Researcher: How does the starting design, a nanobody (VHH), sit on its target, the Killer protein from Gammaproteobacteria?

Target sequence: MIKSFKSKKLKQFNSGDTSKVAQAHKKKIEIILNALDTATSINDLDLPGLDLHSYAEYTPTRWSLKVSANYRIFFEWDGANVRNVDYDDPH

Starting nanobody: QLQLVESGGGLVQAGGSLRLSCTASGSTKAMGWFRQGPGKEREFVAYILRSSGITYYADSVKGRFTISRDNAKNTLYLQMNSLKSEDTAVYYCAARFKYGGKSEDVWGKGTRVTVSS

Co-folded model of the target and the binder:
């Protein structure tokens, strides 16, 4: 389950207000947020086209899923839940 | 090297049904269907997880499409009911494949679905 957001845009999106994100990204963001909310292990997020990536240099480990060439959704995994969901261009 | 081969595409009238198949040359992790309509970017249709059987659908196909897999046959299916003209696309099978500790996407060549009014 998603327990917290860092991104105000993604918090609003998850509540039904999609107006703050680009139209081209809305479908991909919807699928990613649904997967994050239903996942029971990190391996549930290893899906075709989402490019699950880990950043072990962070404490706790940071993860990401691909929205587009320039945007990713970032999060932390605590063994059961997803926290601090964020939306950023890593470049 | 993993290969994915789709079949079952064709021409169908609106309101009709079609079943797509995708055979993998070996064992896979998560699998899914994507589609690309004329002049559009490739979009997600459905996922299914290998072990848990958990499924995800795009909102545009919920209630009309059903994803399933037969792990013994390494085959993925998409049952498409109540087809609409906006479902016209090339449908791609995709899978996650793990080799040597790295996971990669593998894509099929696609199968064309045309929905006529």
């Amino acid at each position: 389950m998603i327990k917290s957001f860092k991104s105000k845009k993604l918090k609003q999106f998850n509540s039904g207000d999609t107006s703050k994100v680009a139209q081209a990204h809305k479908k991909k963001i919807e699928i990613i947020l649904n997967a994050l909310d239903t996942a029971t292990s990190i391996n549930d997020l290893d899906l075709p086209g989402l490019d699950l990536h880990s950043y072990a240099e962070y404490t706790p480990t940071r993860w990401s899923l691909k929205v587009s060439a320039n945007y990713r959704i970032f999060f932390e995994w605590d063994g059961a839940n997803v926290r601090n969901v964020d939306y950023d261009d890593p470049h | 090297q993993l290969q994915l081969v789709e079949s079952g595409g064709g021409l169908v009238q609106a309101g009709g049904s079609l079943r797509l198949s995708c055979t993998a040359s070996g064992s896979t992790k998560a699998m899914g269907w994507f589609r690309q309509g004329p002049g559009k970017e490739r979009e997600f249709v459905a996922y299914i997880l290998r072990s848990s059987g958990i499924t995800y659908y795009a909102d545009s196909v919920k209630g009309r499409f059903t994803i399933s897999r037969d792990n013994a046959k390494n085959t993925l299916y998409l049952q498409m009911n109540s087809l609409k003209s906006e479902d016209t696309a090339v449908y791609y099978c995709a899978a996650r494949f793990k080799y040597g500790g790295k996971s990669e996407d593998v894509w099929g060549k696609g199968t064309r679905v045309t929905v006529s009014s």

Modeller: The structures, and every verdict on whether binding rises, falls or holds, are computed rather than measured. Numbering runs sequentially along each chain, with no antibody scheme.

The nanobody gathers around a target loop containing Asp46, Leu47, Pro48 and Gly49. Binder Phe34, Tyr47, Ala94, Arg96 and Asp105 surround target Pro48, while binder Ala30, Tyr47, Tyr56 and Arg96 meet target Leu47. Target Asp46 forms salt bridges with binder Lys29 and Arg96 and a hydrogen bond with binder Ser103. Along a neighbouring target helix, binder Phe44 and Tyr47 cover target Ile31, and binder Tyr56 reaches target Ala35 and Thr38.

Each step is compared with the template, meaning the best design so far.

Researcher: Suppose D105Y is introduced into the binder. What happens to its binding?

Modeller: It is predicted to weaken sharply. Binder Asp105 rests against target Pro48 and hydrogen bonds to the backbone of target Gly49. With tyrosine, no reliable arrangement of the complex emerges. A short carboxylate suits a close approach to backbone, and a bulky ring probably cannot take its place. The template stays.

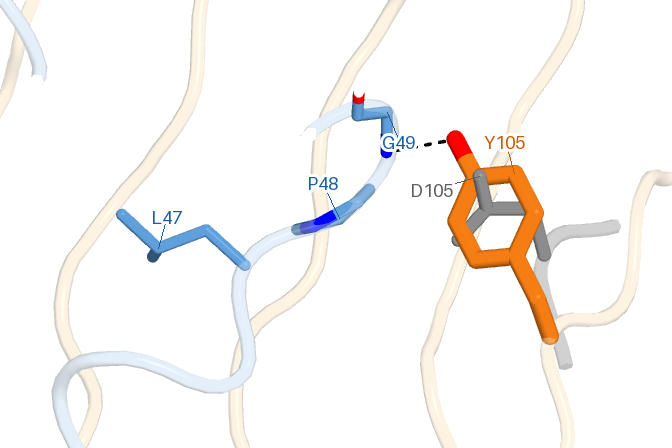
Binder D105Y beside target Leu47, Pro48 and Gly49, with the old side chain gray, the new one orange and the target's residues blue. Dashes in these pictures mark polar contacts in a single prediction; the text goes by what most predictions agree on, which may be fewer bonds.

Researcher: In short, what is the expected effect of R50T?

Modeller: It is expected to diminish binding, so it is dropped. Binder Arg50 has no lasting contact with the target, yet the threonine version cannot be placed with confidence. The contacts do not explain this loss.

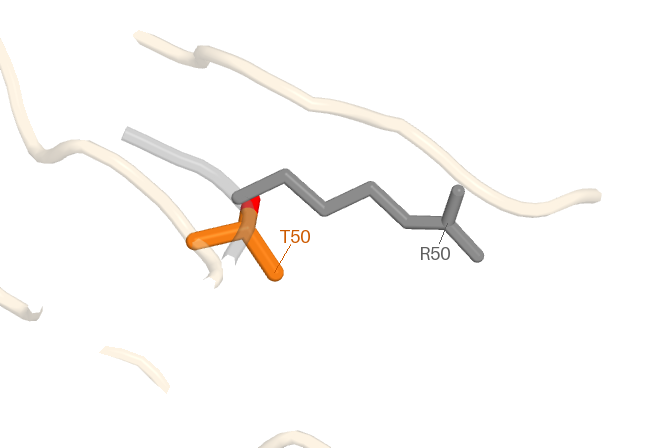
Binder R50T, with no target residue close enough to be drawn.

Researcher: Does K29E/R96G give the target a stronger partner than the template?

Modeller: No, a far weaker one is predicted, with no dependable binding position. In the template, binder Lys29 and Arg96 both pair with target Asp46, and the arginine also lies along target Leu47 and Pro48. Glutamate would bring negative charge toward that aspartate, while glycine removes the arginine's charge and packing surface. Either could hurt, and this step cannot separate them. Neither is kept.

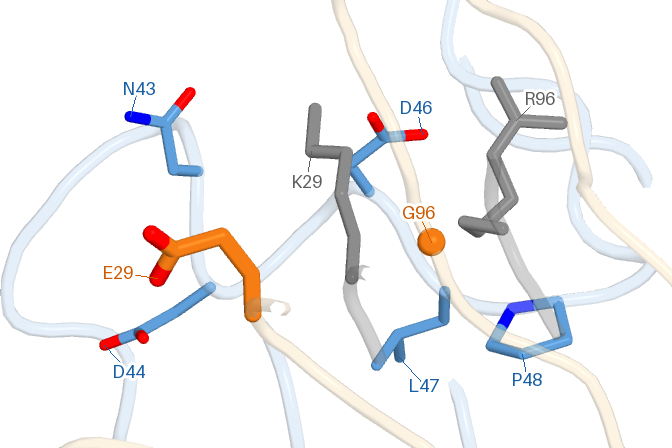
Binder K29E/R96G with target Asn43, Asp44, Asp46, Leu47 and Pro48.

Researcher: If L49G/A95G goes in, what becomes of binding?

Modeller: Modelled binding weakens, and the template stands. Binder Leu49 leans on target Asp44, a contact that glycine gives up. Binder position 95 only grazes target Pro48 before and after. A hydrogen bond appears between binder Ser52 and target Asp44 but evidently does not compensate. The cause may be lost packing, the extra flexibility of glycines, or both.

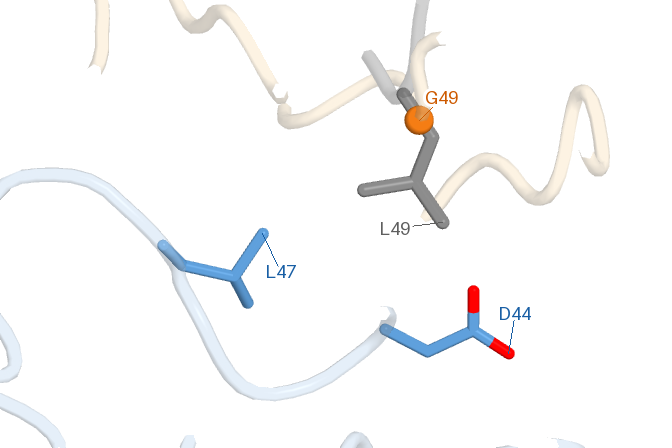
Binder L49G with target Asp44 and Leu47.

Researcher: What effect should I expect from L49H?

Modeller: Essentially none on predicted binding. Histidine sits against target Asp44 as leucine does. Nearby, binder Ser51 gains a hydrogen bond to that aspartate, and binder Ile54 meets target Thr38. Binder Tyr56 picks up target Ile31 but loses its contact with target Ala35 and its hydrogen bond to target Thr38. The gains and losses seem to cancel, and leucine stays.

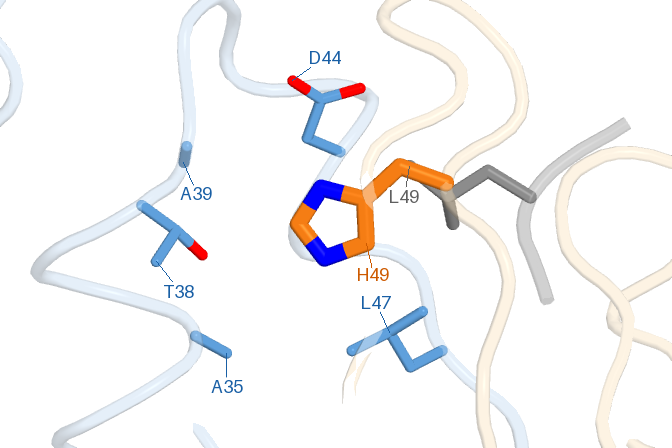
Binder L49H with target Ala35, Thr38, Ala39, Asp44 and Leu47.

Researcher: Does S103T make a stronger partner?

Modeller: No, an equivalent one by prediction, so it is not adopted. Binder Ser103 hydrogen bonds to target Asp46, whereas threonine only brushes it. That bond appears to contribute little, perhaps because the aspartate also has charged partners on the binder.

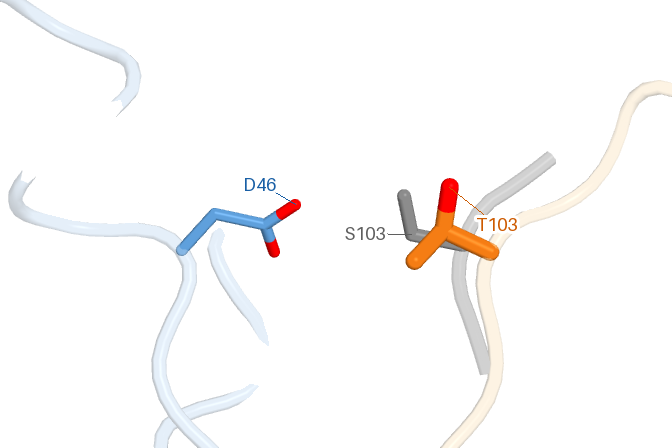
Binder S103T beside target Asp46.

Researcher: Suppose the replacement is D105W. How does binding respond?

Modeller: It is predicted to weaken, and aspartate stays. The complex becomes too uncertain to show anything replacing the contacts of binder Asp105 with target Pro48 and Gly49. As with tyrosine, a large aromatic side chain seems poorly suited to a spot so near the target backbone.

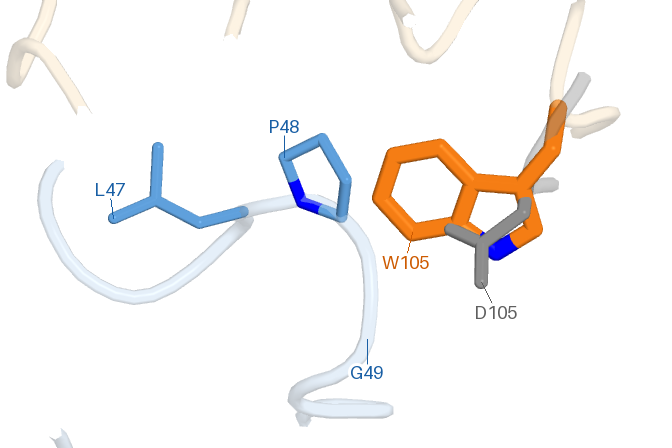
Binder D105W with target Leu47, Pro48 and Gly49.

Researcher: What is the short answer for S103H?

Modeller: No real effect is expected. Histidine preserves the hydrogen bond to target Asp46 and adds packing against it, but the salt bridge from binder Lys29 to the same aspartate disappears. This looks like an even trade, and the template keeps serine.

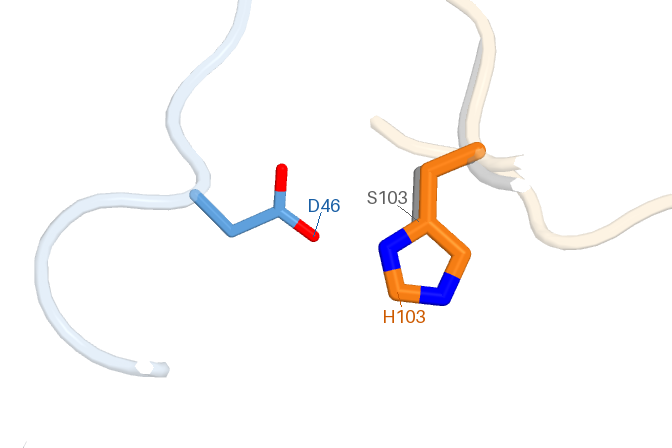
Binder S103H beside target Asp46.

Researcher: Is the nanobody a stronger partner with Y99V?

Modeller: No, it is computed to be about equal, and the template is unchanged. Neither tyrosine nor valine at binder position 99 stays in touch with the target. Binder Tyr56 loses its hydrogen bond to target Thr38, at no evident cost.

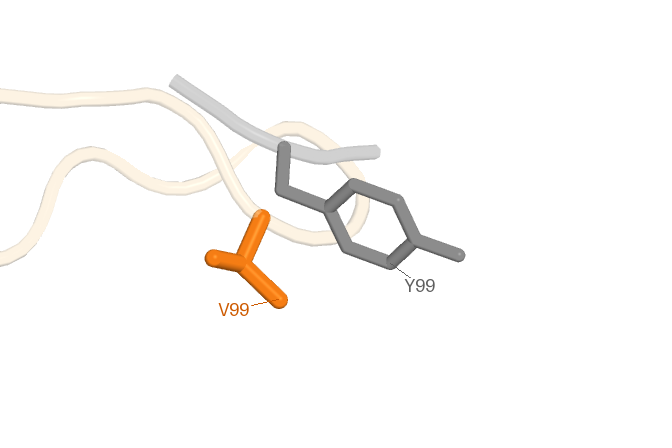
Binder Y99V, with no target residue near enough to be drawn.

Researcher: What happens to binding if L49M/R50P is introduced?

Modeller: It is predicted to improve, and this design becomes the template. Where binder Leu49 meets only target Asp44, methionine also reaches target Ala35, Thr38 and Ala39. Binder Pro50 settles against target Asp44, whereas the arginine has no steady partner. Binder Ser51 gains a hydrogen bond to target Ser41 and a backbone hydrogen bond with target Asp44, and binder Ser52 touches target Thr40. In exchange, binder Lys29 loses its salt bridge, and binder Tyr47 its packing and hydrogen bond with target Pro48.

Flexible methionine may fit the small side chains at the helix's end, while proline may steady the binder loop. They arrive together, so neither can take the credit alone.

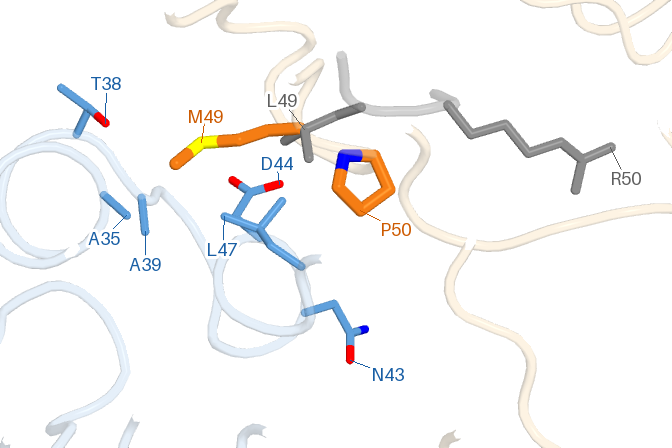
Binder L49M/R50P with target Ala35, Thr38, Ala39, Asn43, Asp44 and Leu47.

Researcher: On this template, what is the expected effect of D105Y?

Modeller: It is expected to diminish binding greatly and is set aside. Binder Asp105 still touches target Pro48 and bonds to the backbone of target Gly49, and tyrosine again leaves the nanobody without a convincing placement. The added contacts elsewhere apparently cannot offset a ring here.

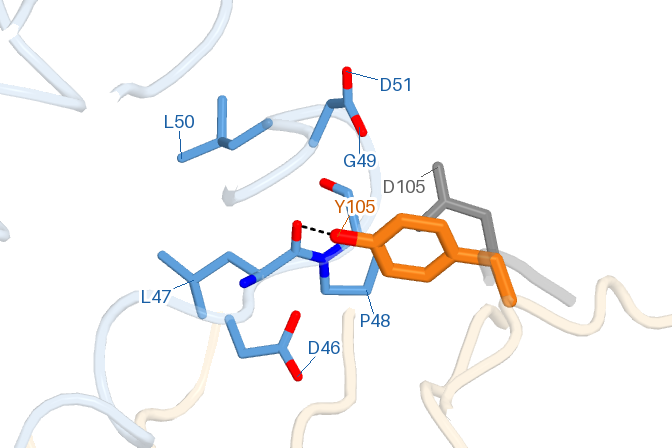
Binder D105Y with the target stretch from Asp46 to Asp51.

Researcher: Does Y56I give the target a stronger partner?

Modeller: Yes, a stronger one is predicted, and Y56I joins the template. Going into this step, binder Tyr56 lies against target Ile31 and Asn34. Isoleucine lies against target Asn34 and Ala35 instead. Binder Tyr47 regains target Ile31 and its hydrogen bond to the backbone of target Pro48, and binder Lys29 recovers its salt bridge, though binder Met49 loses target Thr38. A more compact hydrophobic side chain may suit this helix face and leave its neighbours room to settle.

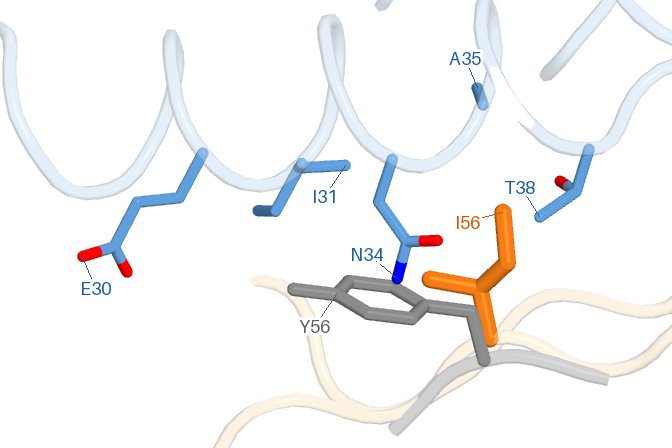
Binder Y56I with target Glu30, Ile31, Asn34, Ala35 and Thr38.

Researcher: Suppose G32V is added. What happens to binding?

Modeller: Predicted binding falls steeply, so glycine stays. Binder Gly32 scarcely reaches target Pro48, while valine presses on both target Leu47 and Pro48. Binder Tyr47 and Ser51 gain hydrogen bonds to target Asp44, and binder Met49 regains target Thr38. However, binder Lys29, Ala30 and Tyr47 lose target Asp46, Leu47 and Ile31, respectively. Valine probably fills space that the target loop needs, so its new contacts come at the expense of the overall fit.

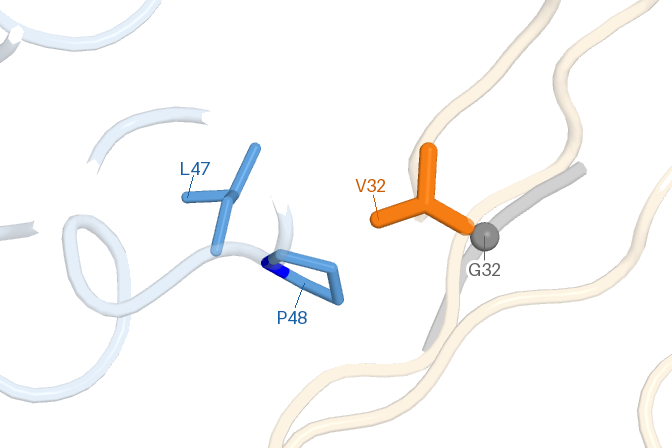
Binder G32V with target Leu47 and Pro48.

Researcher: Briefly, what is S51D expected to do?

Modeller: It is expected to enhance binding and is carried forward. Binder Asp51 retains the serine's hydrogen bond to target Ser41 and its backbone hydrogen bond with target Asp44. It adds packing and a hydrogen bond with target Asn43, which binder Pro50 now touches too. A carboxylate is a good acceptor for hydroxyl and amide groups, and that seems to outweigh the nearby like charge of target Asp44.

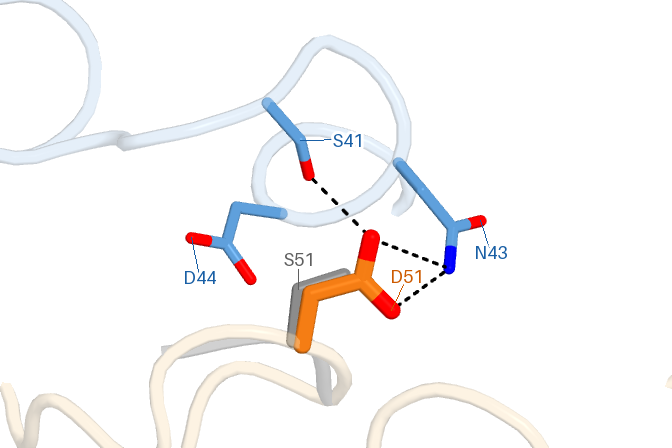
Binder S51D with target Ser41, Asn43 and Asp44.

Researcher: Does A94V make a stronger partner than the template?

Modeller: No, the prediction is for an equivalent one. Alanine and valine at binder position 94 both rest on target Pro48, and the other contacts hold. There appears to be room for the extra bulk but no benefit from it, so alanine remains.

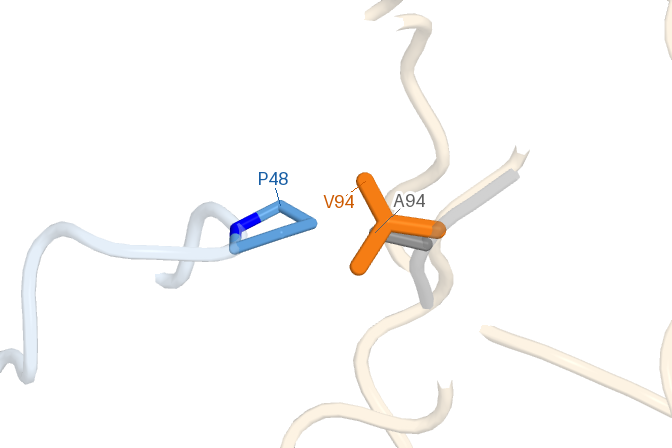
Binder A94V beside target Pro48.

Researcher: And if S52T is introduced, how does binding fare?

Modeller: It is predicted to weaken, so serine stays. Threonine keeps the contact of binder Ser52 with target Thr40 and its hydrogen bonds with target Asp44, and adds packing on that aspartate. Binder Asp51, however, loses both its hydrogen bond and its packing with target Asn43. The added methyl group may nudge the loop enough to undo its neighbour's hold.

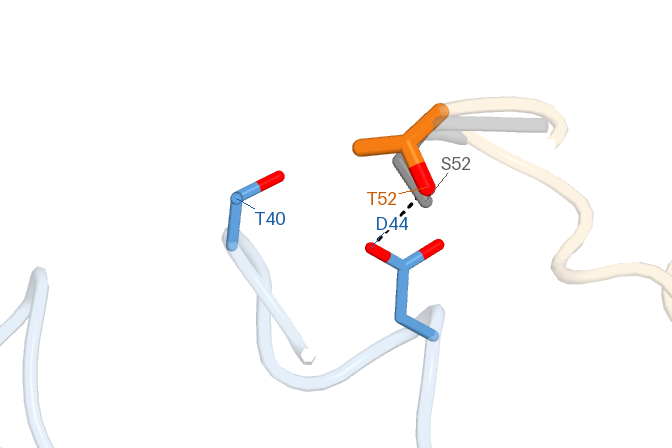
Binder S52T with target Thr40 and Asp44.

Researcher: Which design comes out best overall?

Modeller: The one carrying L49M/R50P/S51D/Y56I. It is predicted to bind far better than the starting nanobody, and its interface is modelled with confidence.

Final nanobody: QLQLVESGGGLVQAGGSLRLSCTASGSTKAMGWFRQGPGKEREFVAYIMPDSGITIYADSVKGRFTISRDNAKNTLYLQMNSLKSEDTAVYYCAARFKYGGKSEDVWGKGTRVTVSS

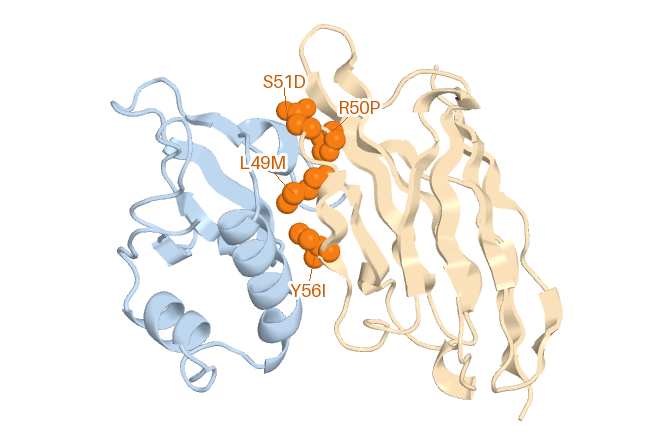
The whole final complex, with the target pale blue, the binder pale orange and the side chains that differ from the start as orange spheres.

Researcher: What does this target want from a binder?

Modeller: The predictions favor a close fit around target Leu47 and Pro48, built from the binder's aromatic Phe34 and Tyr47 and small Ala30 and Ala94, with Gly32 leaving room. Beside these, they favor the binder's long, positive Arg96 against target Asp46 and its short Asp105 at the backbone of target Gly49.

Along the target helix, they favor hydrophobic side chains, namely binder Phe44, Met49, Ile54 and Ile56. The polar target stretch from Thr40 to Asp44 is best met by binder Pro50, introduced together with Met49, followed by the compact hydrogen bonding side chains of Asp51 and Ser52.

On the binder, the predictions argue against large aromatics at 105, valine at 32, threonine at 50 or 52, and the pairs K29E/R96G and L49G/A95G. Binder positions 94, 99 and 103 tolerate the replacements tried, without gain. Added contacts seem to help only when the surrounding fit can accommodate them.